# Shaping a nanobody against a Lasiodiplodia cyclase

The target was a cyclase from Lasiodiplodia, possibly a single domain of it: MNDDIININTQSSTQWDGFRHHAWAQNGGLQTRGVLVDWAGWARKQDIPINFLEGSIIPLDHVKAIISEKKIELRPGDVLFIRSGFAEFLKALSVEDQLNISQRSPPEYIGLESTKATLRWFWENQLSAVAGDTFGLETMGGSNTEYLLHQWLLAGWGMPIGELFDLEELAERCAQEGRYTFYLSSVPVKMPGGVASPPNAVAIL

The binder began as this nanobody (VHH): QVQLVETGGGLVQPGGSLRLSCTASGFTFSLAVMTWYRQAPGKQRELVAVIWIFLDITNYTDSVRGRFTISRDNTKNMVYLQMNSLKPEDTAVYYCNVQNSGSWGQGTQVTVSS

Residues are numbered sequentially along each chain, without an antibody numbering scheme. All structures and binding effects described here were predicted by computation, and none is an experimental finding.

The site had a helical part and a loop part. On the target's helices, the nanobody's second binding loop (CDR2) set W52 against L90, Q98, I101 and S102, and I57 against A87, L90 and K91. Binder L47, V50 and N59 gathered around target V95. The target's loops offered hydrophobic F135 and L164 to binder F54, and a polar stretch, T10 to S13, for hydrogen bonding.

Each trial was made on the current lead, the best design up to that point, and compared with it.

## Beside the target's helices

Trial 1 made L55I in CDR2, which was predicted to be neutral. Leucine had rested against target F86, whereas isoleucine only grazed F86, L90 and D133, and hydrogen bonds to target S13 and Q11 were lost elsewhere. A similar hydrophobic side chain seemed tolerable, but the starting design remained the current lead.

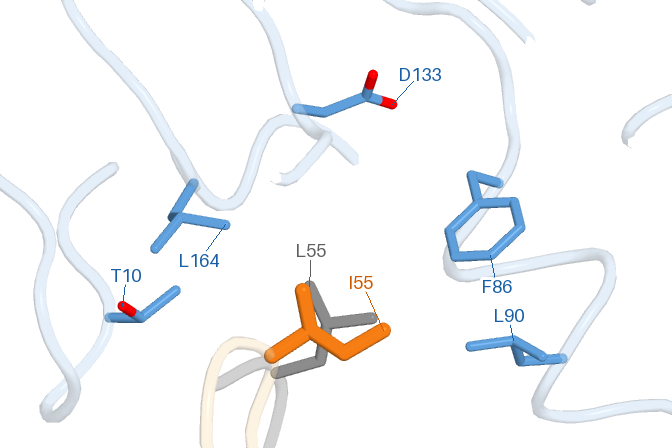
L55I is shown with the old side chain in gray, the new one in orange, and target T10, F86, L90, D133 and L164 in blue. Dashes in these pictures mark polar contacts in a single prediction; a bond that most other predictions lack is treated as absent in the text.

In trial 2, T35R in CDR1 was predicted to be strongly deleterious. Threonine had only brushed target L99, and the arginine variant could not be placed reliably on the target. A long, positive side chain may have fitted poorly beside that leucine. T35 was retained.

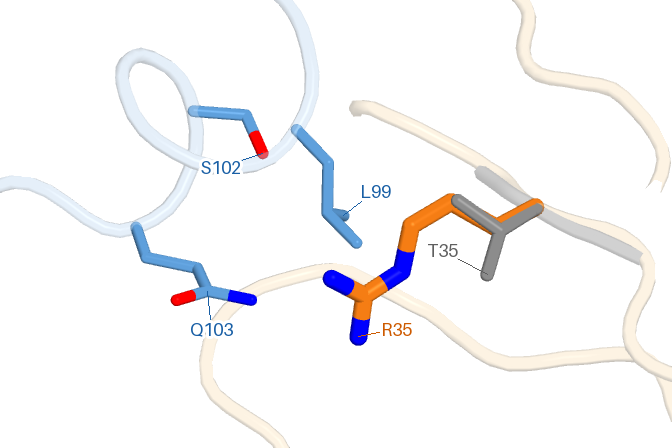
T35R is overlaid on the earlier design's pose, near target L99, S102 and Q103.

## The target's loops and the adjoining hydrophobic patch

With S30R in CDR1, trial 3, predicted affinity increased. Serine had hydrogen-bonded to target S13 through its backbone, while arginine lay against target Q15 and hydrogen-bonded to it. Greater reach across this polar surface may have helped. The variant became the current lead.

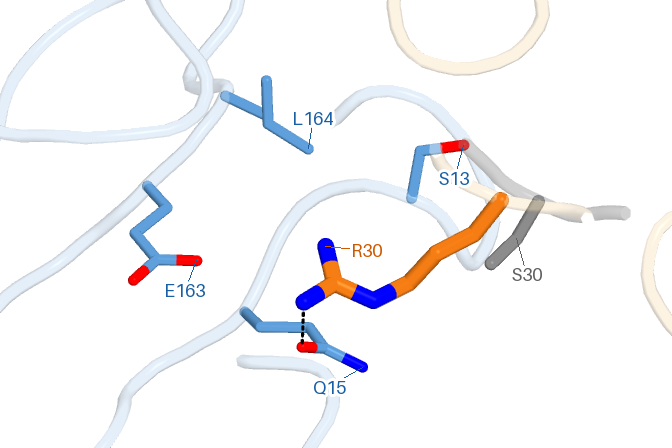
S30R is shown with target S13, Q15, E163 and L164.

Trial 4 introduced F54Y in CDR2, and the modelled interaction got weaker. Tyrosine kept phenylalanine's contact with target L164, touched T134 and F135, and hydrogen-bonded to the target backbone from D133 to F135. However, binder R30 and W52 lost their hydrogen bonds to target Q15 and Q98, respectively. Accommodating the larger, more polar ring perhaps cost more than its new bonds returned, and the change was dropped.

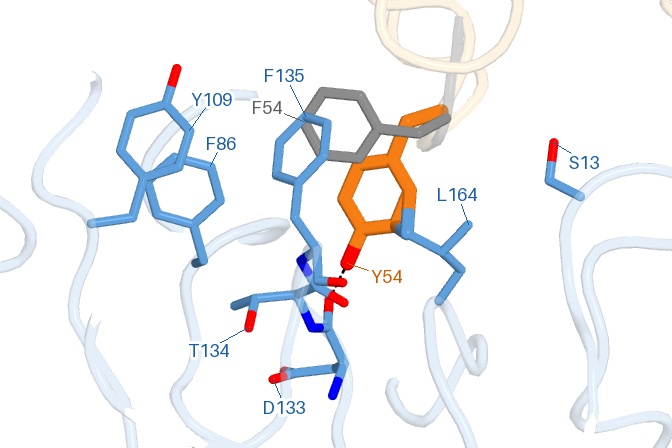
F54Y is shown among target residues including D133, T134, F135 and L164.

L31R in CDR1, tested in trial 5, was predicted to be beneficial. Leucine had scarcely reached target F135 and L164. Arginine lay along F135, hydrogen-bonded to its backbone and formed a salt bridge with target E163. Pairing a positive tip with that carboxylate plausibly outweighed the losses elsewhere, including binder W52's hydrogen bond to target Q98. R31 joined R30 in the current lead.

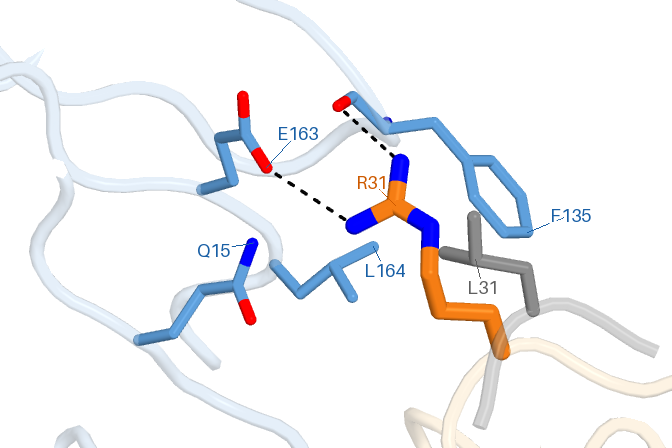
L31R is shown with target Q15, F135, E163 and L164.

Trial 6 made W52Y in CDR2, and predicted affinity was far lower. Tryptophan had spanned target L90, Q98, I101 and S102, but tyrosine gave no dependable model of the complex. Its single ring probably could not cover the surface that the broad indole did. W52 stayed.

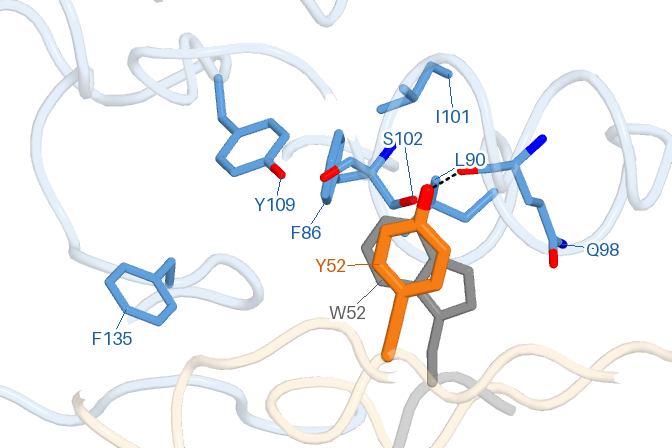
W52Y is shown with target F86, L90, Q98, I101, S102, Y109 and F135.

The F54A variant of trial 7 was predicted to bind more tightly. In the current lead, this CDR2 phenylalanine had contacted target F86, L90, F135 and L164, with a backbone hydrogen bond to T10. Alanine kept only F135 and L164, while binder L55 traded target A87 and D166 for L164. Since tyrosine had fared worse, removing bulk may have let the loop settle more comfortably. A54 was carried forward.

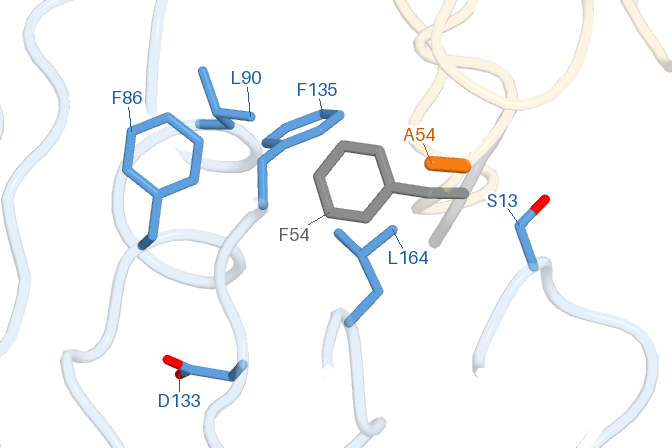
F54A is shown with target S13, F86, L90, D133, F135 and L164.

## The CDR2 face and the rim of the site

T28N in CDR1, trial 8, left predicted affinity essentially unchanged. Neither residue held a lasting contact with the target, and the shifts elsewhere, including a hydrogen bond from binder R72 to target Q11, brought no net gain. The current lead kept T28.

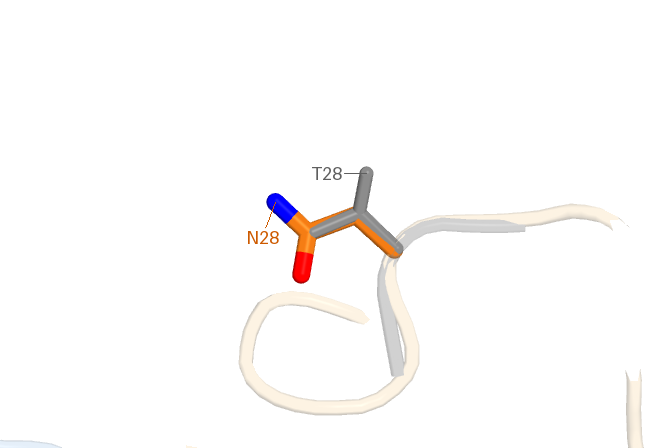
T28N is shown with no target residue close enough to draw.

Trial 9 combined V50S/W52I/A54M in CDR2, and the modelled interaction got much weaker. Binder V50 had touched target V95, W52 the helical surface and F135, and A54 both F135 and L164. No convincing bound arrangement remained. Loss of the tryptophan was a plausible cause, given trial 6, but the three effects could not be separated. All were discarded.

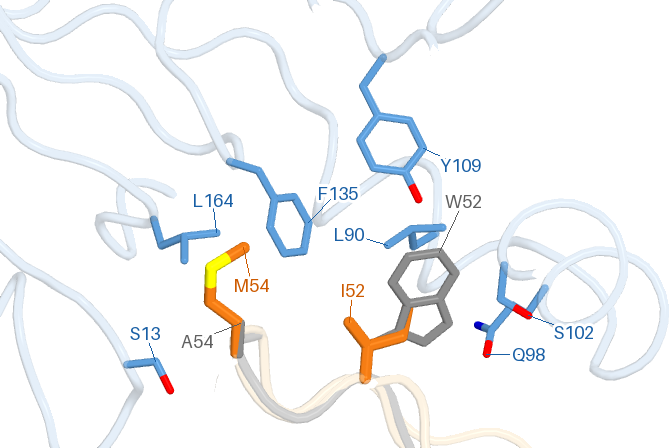
W52I and A54M are overlaid on the earlier design's pose, with target residues including L90, Q98, F135 and L164.

In trial 10, N59Y in CDR2 sharply decreased predicted affinity. Asparagine had hydrogen-bonded to the backbone of target L93 while fitting against V95 and Q98. The tyrosine variant's position on the target was uncertain, possibly because a bulky ring could not reproduce the short amide's geometry. N59 was kept.

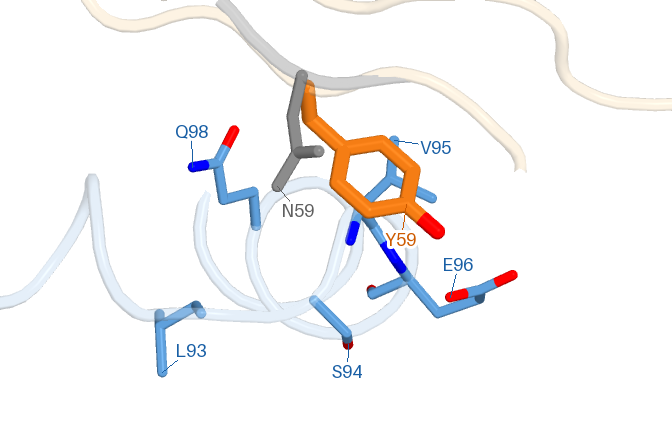
N59Y is overlaid on the earlier design's pose, beside target L93, S94, V95, E96 and Q98.

Trial 11, D56N in CDR2, was predicted to be neutral. Neither side chain engaged the target consistently, which likely explained why removing the negative charge mattered little. The change was not adopted.

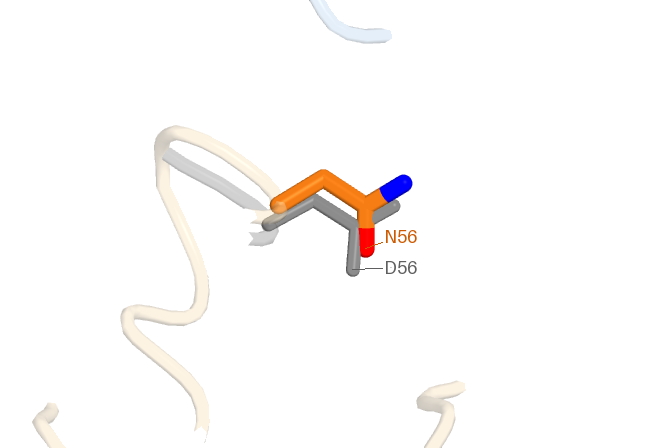
D56N is shown without target residues, as none lay near enough.

With R30Q in CDR1, trial 12, predicted affinity stayed about the same. Arginine had touched target S13 and hydrogen-bonded to Q15, whereas glutamine only skimmed S12 and S13. The Q15 bond therefore appeared dispensable, and contacts alone did not explain the earlier gain over serine. R30 remained.

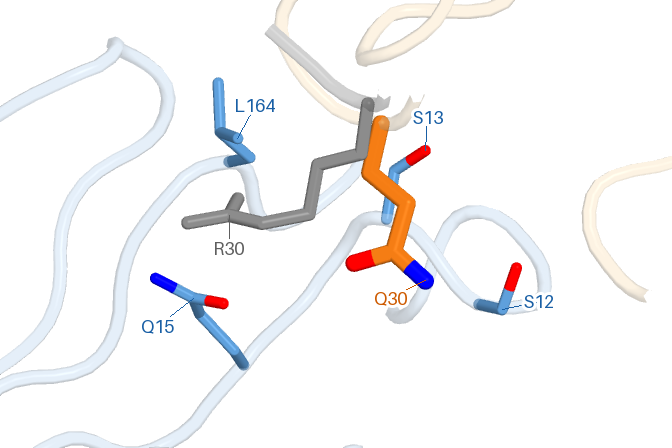
R30Q is shown with target S12, S13, Q15 and L164.

## The helical face and its borders

Trial 13 combined I57V/T58N/Q99N across CDR2 and CDR3, and predicted affinity was higher. Binder V57 preserved isoleucine's contacts with target A87, L90 and K91, and position 58 still only grazed target Q98. Binder Q99 had leaned on target L99 and S102, while N99 merely brushed S102 and Q103.

The added contacts lay elsewhere. Binder W52 reached target F86 and regained its hydrogen bond to Q98, and binder L47 met target E96, although binder N59 lost contact with Q98. Shorter side chains at 57 and 99 may have allowed closer seating, but no single change could be credited. All three entered the current lead.

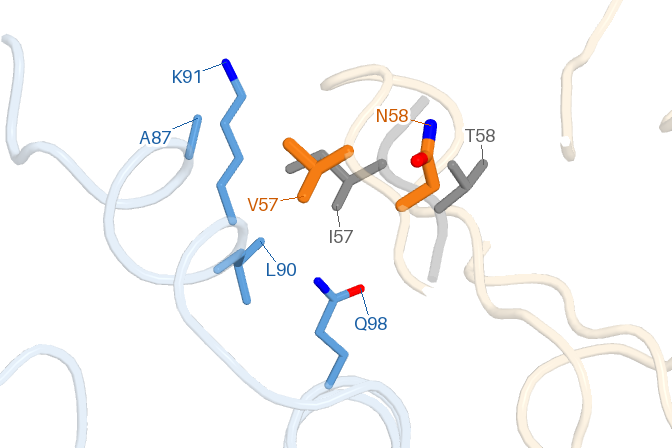
I57V and T58N are shown with target A87, L90, K91 and Q98.

W52S in CDR2, trial 14, was predicted to be severely deleterious. Tryptophan had by then contacted target F86, L90, Q98, I101, S102, Y109 and F135, and with serine no trustworthy complex emerged. So small a residue presumably left this largely hydrophobic surface uncovered. The change was rejected.

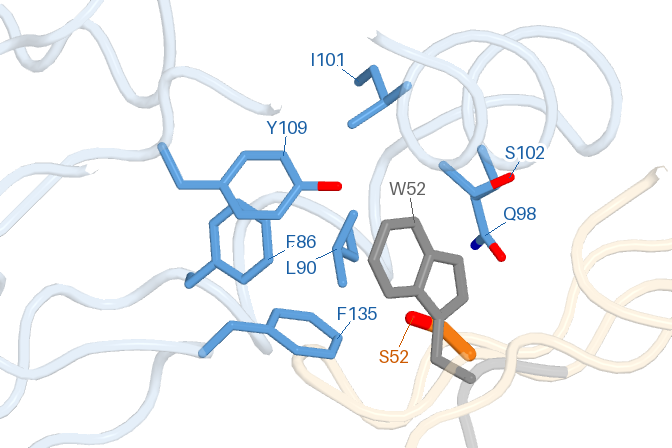
W52S is overlaid on the earlier design's pose, among target F86, L90, Q98, I101, S102, Y109 and F135.

The L55D variant of trial 15 was predicted to bind far more weakly. This CDR2 leucine had sat against target A87 and L164. Aspartate instead lay against target Q11 and S12, with hydrogen bonds to S12 and S13, while binder R31 lost its packing against target F135 and W52 lost F86. New polar bonds apparently could not repay the lost hydrophobic contact, so L55 stayed.

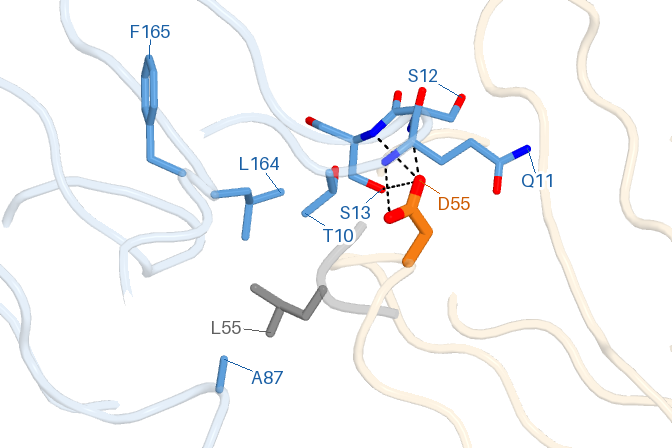
L55D is shown with target residues including Q11, S12, S13, A87 and L164.

Trial 16 made T35E in CDR1, and the modelled interaction was about as strong as before. Glutamate made fuller contact with target L99 than threonine had, without evident benefit, and was not kept. Its tolerance suggested that arginine's difficulty here came from its positive charge or greater length.

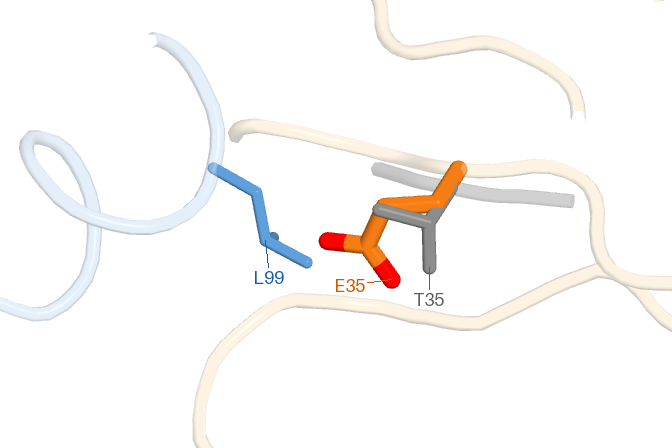
T35E is shown beside target L99.

## The interface as a whole

The best design carried S30R/L31R/F54A/I57V/T58N/Q99N. It was predicted to bind far more tightly than the starting nanobody, and its interface was modelled with confidence.

Its sequence was: QVQLVETGGGLVQPGGSLRLSCTASGFTFRRAVMTWYRQAPGKQRELVAVIWIALDVNNYTDSVRGRFTISRDNTKNMVYLQMNSLKPEDTAVYYCNVNNSGSWGQGTQVTVSS

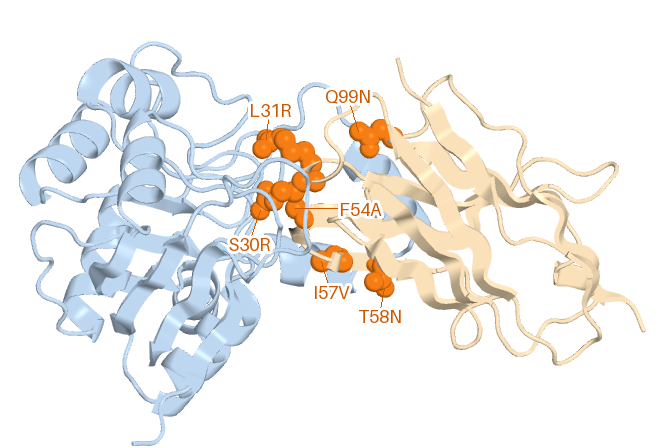
The whole final complex is shown with the target in pale blue, the binder in pale orange, and side chains that differ from the start as orange spheres.

The predictions favored a binder anchored on the target's helices by tryptophan at 52, supported by hydrophobic L47, V50 and V57 and by N59's hydrogen bond to the backbone of target L93. Toward the target's loops, they favored arginine at binder position 31 to pair with target E163, a long polar residue such as arginine or glutamine at 30, a small alanine at 54, and leucine or isoleucine at 55.

The changes tried at binder positions 28 and 56 made little predicted difference. The predictions argued against smaller residues at 52, tyrosine at 54 or 59, arginine at 35 and aspartate at 55, even where the replacement brought new hydrogen bonds.